# Reshaping a nanobody against an ArsR family regulator

Our target was an ArsR family transcriptional regulator from Bacteroidota.

The target sequence: MNTKKHLPMCGTQIDRATRMVRAYKHPNRYEIIGRLLRHGKLSSGEIASYLKLEEHYISEQLDILCRNGLVTVEGFGEQRYFAANEARLQVLKKCVAVFNNSASN

The starting nanobody, numbered sequentially along its chain: QVQLVESGGGLVQAGDSLTLSCAASGRTDSVDSMGWFRQHPGKEREFVASIILFFGFTYYADSVKGRFTISRDDVKNMVYLQMNSLKPEDTAVYYCAASNSLRLADRPERYDYWGQGTQVTVSS

Every structure and effect here came from a prediction model, and real binding may differ.

## F57L

The F57L mutant was predicted to bind far less tightly than the starting design, our first incumbent. In CDR2, Phe57 had rested against the target's helical residues Tyr30, Ile33, Gly34 and Leu37. With leucine, the binder could not be placed reliably, suggesting that this patch needed a flat ring.

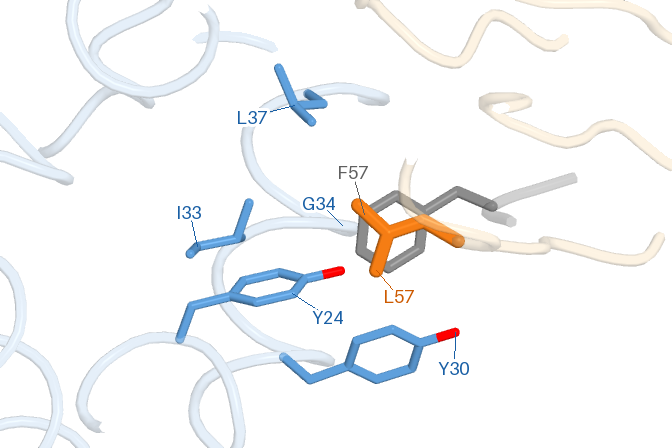
F57L beside target Tyr30, Ile33 and Leu37, with the old side chain gray, the new one orange and the target blue. Only one of the repeated predictions is pictured each time, with dashes for its possible hydrogen bonds; the description keeps to bonds found in a majority of the models.

## D32N/L102F

When D32N/L102F went in, predicted affinity rose sharply, and this became the incumbent. In CDR1, Asn32 kept aspartate's hydrogen bond to target Gln90 and replaced its salt bridge to Lys93 with another hydrogen bond. In CDR3, Phe102 covered target Glu86, Leu89 and Gln90 as leucine had, adding a backbone hydrogen bond with Glu86. We could not credit either substitution alone.

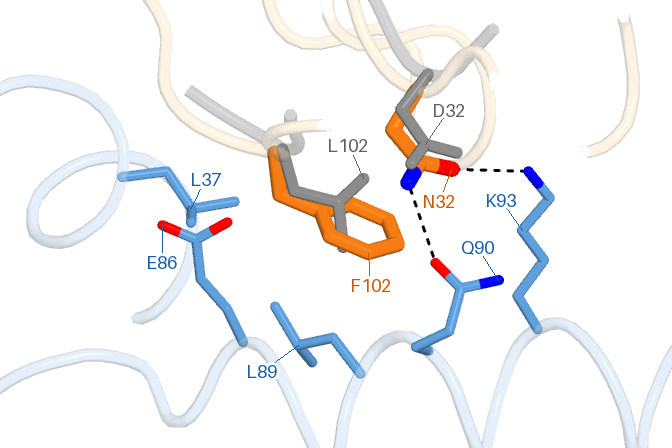
D32N/L102F with target Glu86, Leu89, Gln90 and Lys93.

## N32R/F102L

Following N32R/F102L, modelled binding was greatly reduced, and no trustworthy arrangement emerged. The starting design had tolerated Leu102, so suspicion fell on Arg32, whose positive charge might repel the target's Lys93.

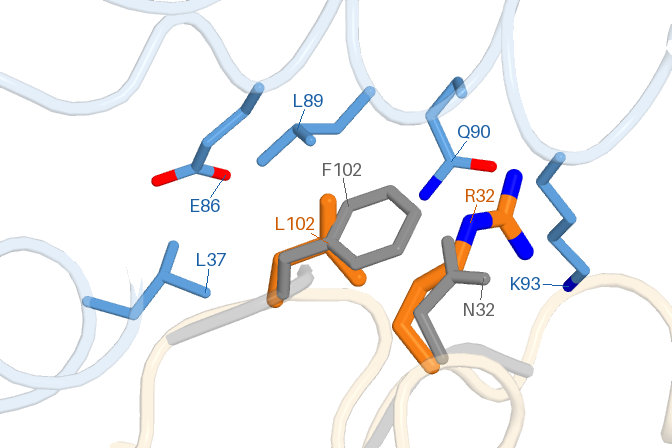
N32R/F102L with target Glu86, Leu89, Gln90 and Lys93.

## F102T

With F102T, the binder was expected to grip much worse, and its position became uncertain. Small, polar threonine probably could not cover the target's Leu89 and its neighbours as phenylalanine had.

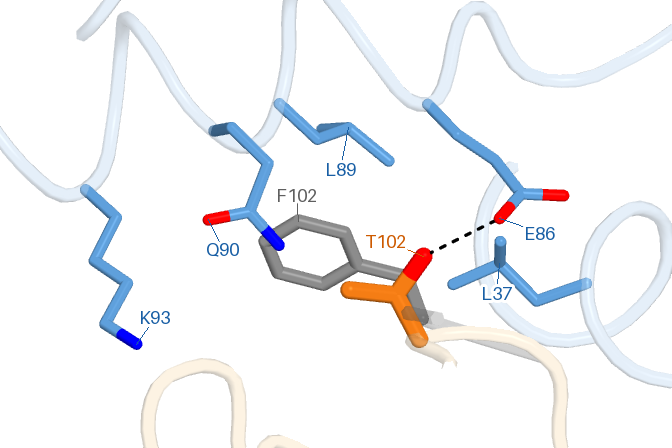
F102T with target Glu86, Leu89 and Gln90.

## F102Y

The F102Y mutant was predicted to bind less tightly than the incumbent. Tyrosine kept phenylalanine's contacts and added a hydrogen bond to target Gln90, but the binder's Asn32 lost its own bond to that residue, and binder Asp29 lost a backbone bond with target Lys93. Perhaps the hydroxyl competed with an existing network.

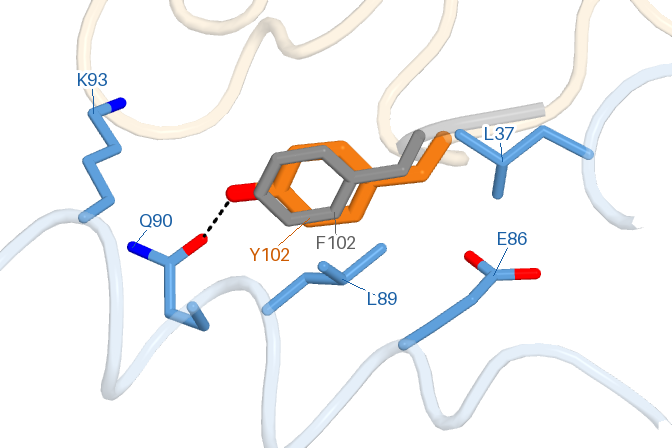
F102Y with target Glu86, Leu89 and Gln90.

## G56Y

When we put in G56Y, computed affinity fell steeply. Gly56 in CDR2 had only grazed target Tyr30, whereas tyrosine made a backbone hydrogen bond with it. However, the binder's Phe54 and Phe55 lost touch with target Tyr24 and Leu37, respectively. The loop may have depended on glycine's flexibility.

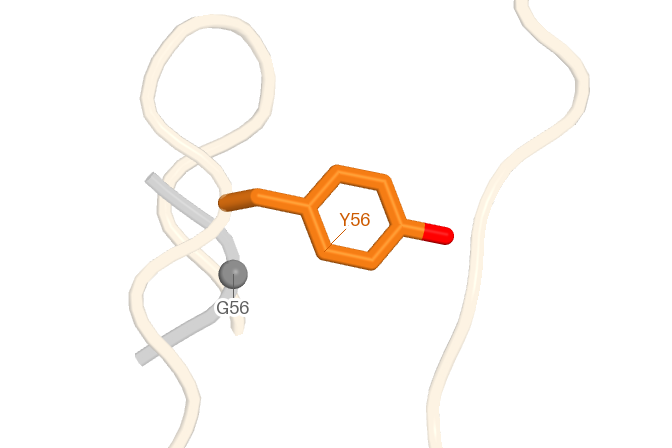
G56Y, with no target residue near enough to draw.

## R103Y

Following R103Y, predicted binding was reduced. Arg103 in CDR3 had lain against target Leu37 and hydrogen-bonded to its backbone, while tyrosine found no lasting contact. A long, flexible, positive side chain seemed better suited to this helix end.

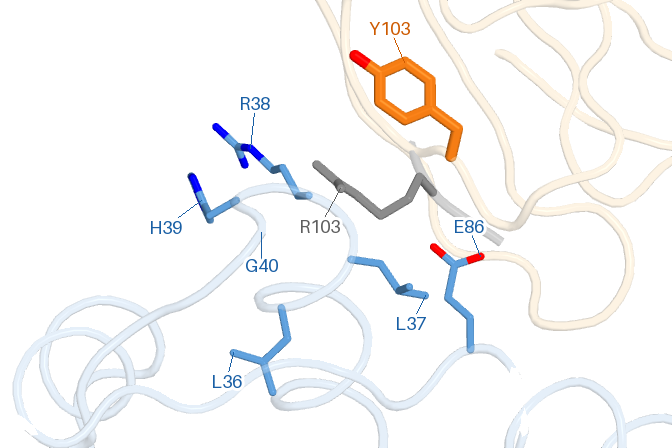
R103Y with target Leu37, Arg38 and Glu86.

## F57H

With F57H, the binder was predicted to grip better, and we carried this mutant forward as the incumbent. Histidine kept the ring's contacts with target Tyr30, Ile33, Gly34 and Leu37, and it also touched and hydrogen-bonded to Tyr24. A flat ring with a polar edge apparently suited this site, even though the binder's Phe54 and Phe55 gave up some contacts.

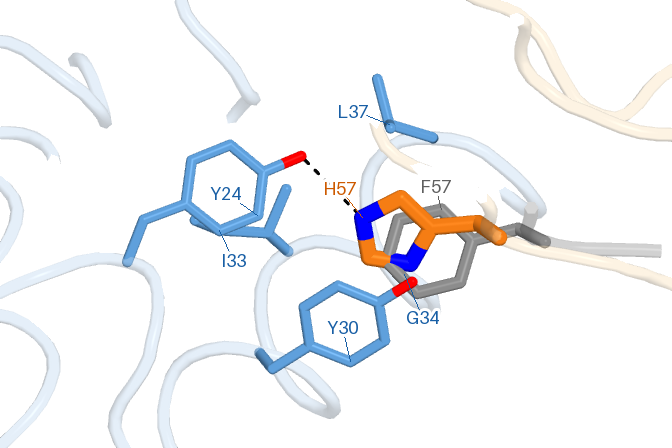
F57H with target Tyr24, Tyr30, Ile33 and Leu37.

## F102I/D106Y

The F102I/D106Y mutant was expected to bind less tightly. Ile102 preserved phenylalanine's contacts and reached target Leu37, but the binder's Arg103 lost its hold there. Further along CDR3, Tyr106 offered nothing in place of aspartate's salt bridge to target Arg38. Either substitution could have carried the cost.

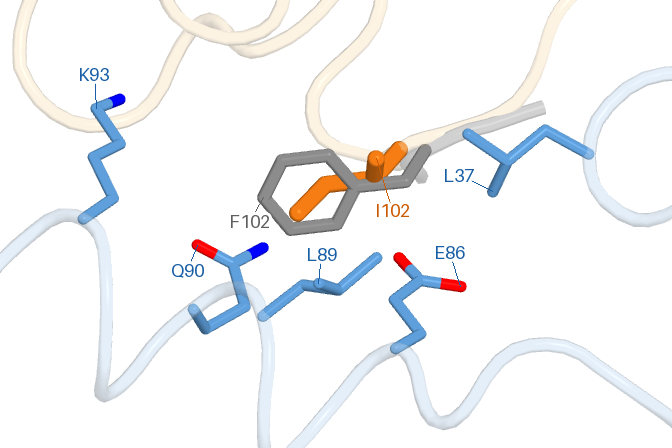
F102I with target Leu37, Glu86, Leu89 and Gln90.

## H57L

When H57L went in, modelled affinity dropped sharply. Leucine touched only the target's Tyr30, giving up histidine's hydrogen bonds and its contacts with Tyr24, Ile33, Gly34 and Leu37. Again, the evidence pointed to a ring at this position.

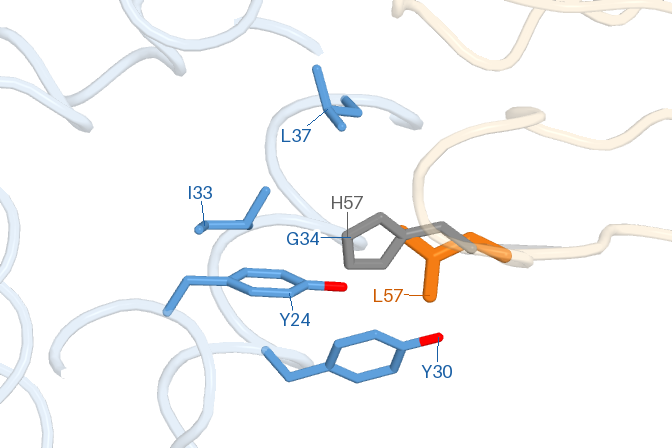
H57L with target Tyr24, Tyr30, Ile33 and Leu37.

## H57F/L104Y

Following H57F/L104Y, predicted binding was much reduced. Phe57 lost histidine's link to target Tyr24. In CDR3, Tyr104 kept leucine's backbone bond to target Leu37 but lay against Gly40 instead of Arg38, and the binder's Arg103 came away from Leu37. The earlier gap between Phe57 and His57 had been smaller, so Tyr104 probably added to the loss.

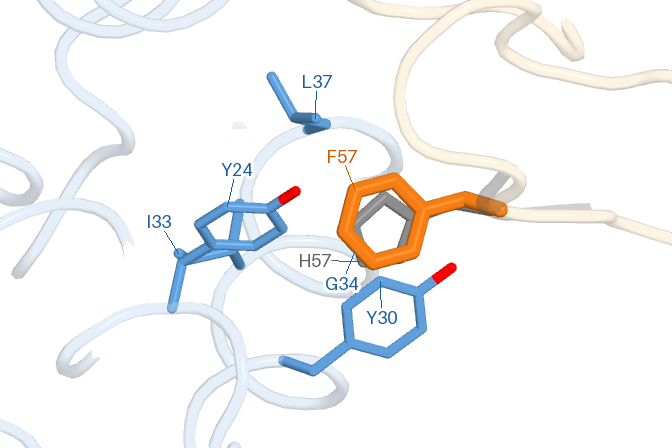
H57F with target Tyr24, Tyr30, Ile33 and Leu37.

## F54G/N100L

With F54G/N100L, the computed grip was about the same, so the incumbent stayed. Glycine removed the CDR2 ring that had met target Lys93 and Val96, while position 100 in CDR3 made no stable contact before or after. The binder's Val31 and Phe102 picked up Lys93, which may have compensated.

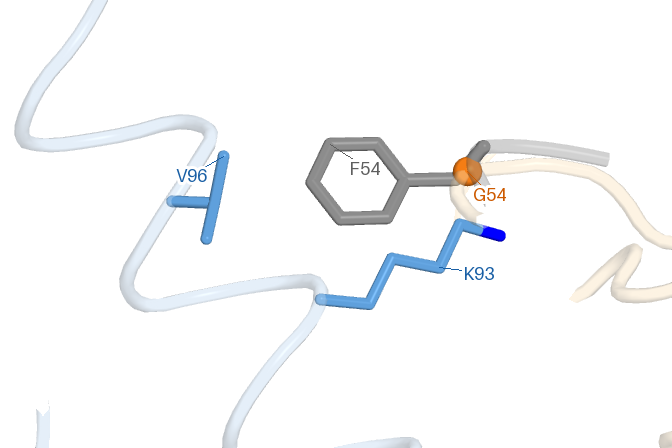
F54G with target Lys93 and Val96.

## S101E

The S101E mutant was predicted to bind about as tightly as the incumbent and was not adopted. Both serine and glutamate at this CDR3 position merely brushed target Glu86, probably too lightly for like charges to matter.

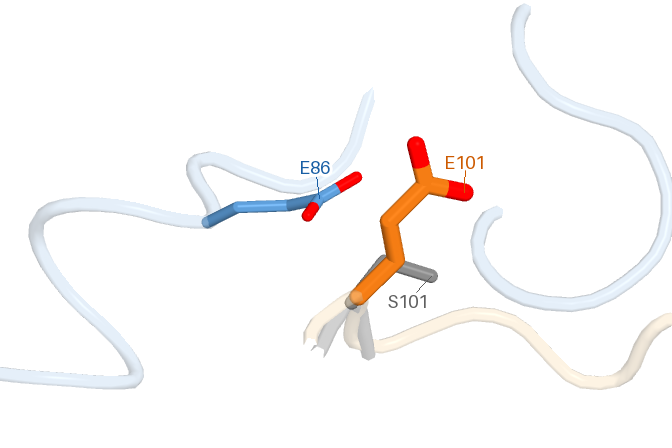
S101E with target Glu86.

## G56S/R103N

When we put in G56S/R103N, expected affinity fell a long way. Ser56, like glycine, scarcely met target Tyr30, but the binder's Phe55 lost its backbone bond with that residue. The shorter Asn103 gave up arginine's hydrogen bond to target Leu37 and hardly reached it. Both substitutions were plausible causes.

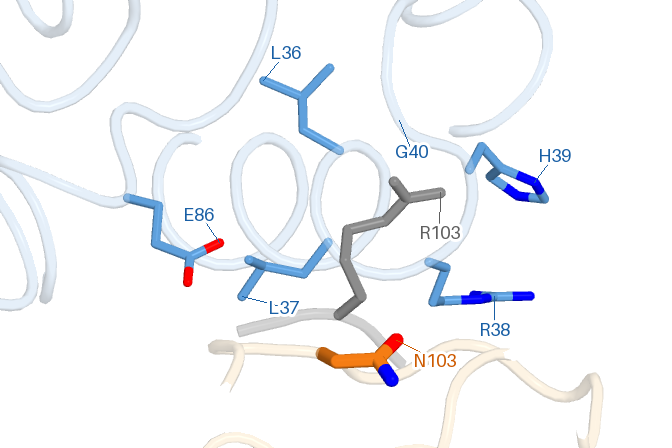
R103N with target Leu37, Arg38 and Glu86.

## G56Y/L104G

Following G56Y/L104G, modelled binding was reduced. Tyr56 again formed a backbone bond with target Tyr30, while the binder's His57 slipped off target Ile33 and Leu37. Gly104 lost leucine's hold on target Leu37 and Arg38. The contacts did not explain why this pair cost less than G56Y alone had in the previous incumbent.

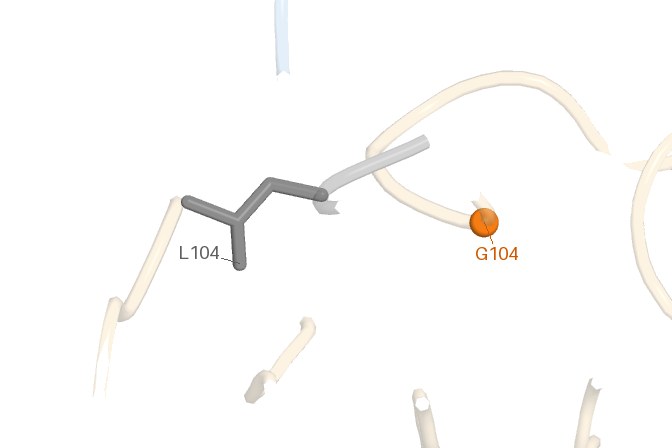
L104G, with the old binder laid onto the new pose and no target residue near enough to draw.

## F102N/L104F

With F102N/L104F, the binder was predicted to grip worse. Asn102 hydrogen-bonded to target Gln90 but gave up the ring's coverage of Glu86 and Leu89. Phe104 kept leucine's contacts, although the binder's His57 and Arg103 both left target Leu37. Lost hydrophobic bulk at 102 was a likely contributor, but the effects could not be separated.

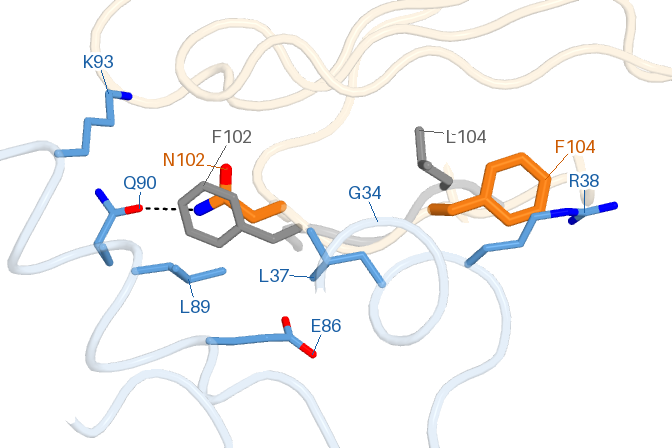
F102N/L104F with target Leu37, Arg38, Glu86, Leu89 and Gln90.

## R103K

The R103K mutant was expected to bind about as tightly, leaving the incumbent in place. Lysine traded arginine's contacts with target Leu37 for a salt bridge to target Glu86. Evidently a long, positive side chain could find either partner.

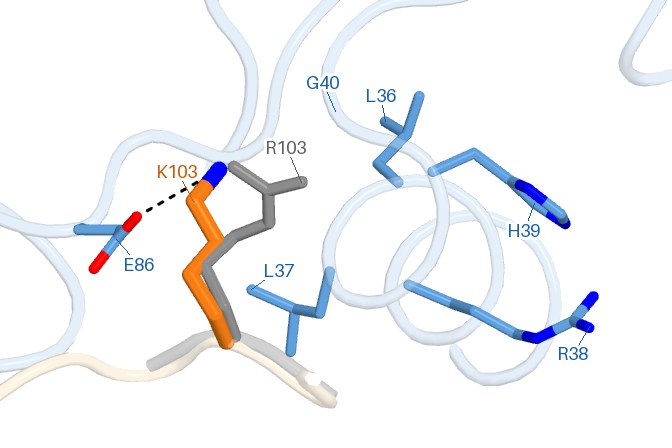
R103K with target Leu37 and Glu86.

## What the target asked of a binder

The best design carried D32N/F57H/L102F. It had a confidently modelled interface and was predicted to bind far better than the starting nanobody.

Its sequence: QVQLVESGGGLVQAGDSLTLSCAASGRTDSVNSMGWFRQHPGKEREFVASIILFFGHTYYADSVKGRFTISRDDVKNMVYLQMNSLKPEDTAVYYCAASNSFRLADRPERYDYWGQGTQVTVSS

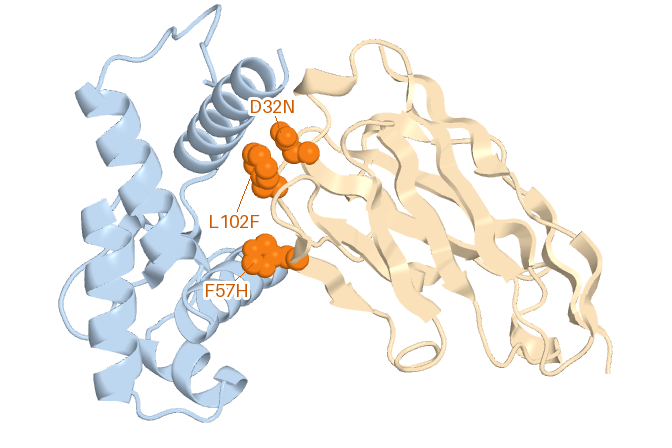
The whole final complex, with the target pale blue, the binder pale orange and the side chains changed from the start as orange spheres.

The predictions favored two rings on the binder. Position 57 needed a flat one against target Tyr30, Ile33, Gly34 and Leu37, ideally histidine, which also bonded to Tyr24. Position 102 did best with phenylalanine over target Glu86, Leu89 and Gln90, alongside Asn32 bonding to Gln90 and Lys93.

Around these, the favored binder kept a flexible glycine at 56, arginine or lysine at 103, and Leu104 and Asp106 against target Arg38, though those last two were never changed alone. Its Phe55 met target Tyr24, Leu89 and Leu92, and its Tyr59 bonded to Arg38, but neither was varied. Positions 54, 100 and 101 appeared more forgiving.

The predictions argued against leucine at 57, small polar residues at 102, tyrosine at 56, 102 or 103, and probably arginine at 32. An extra hydrogen bond was no guarantee of progress when neighbouring residues lost their hold.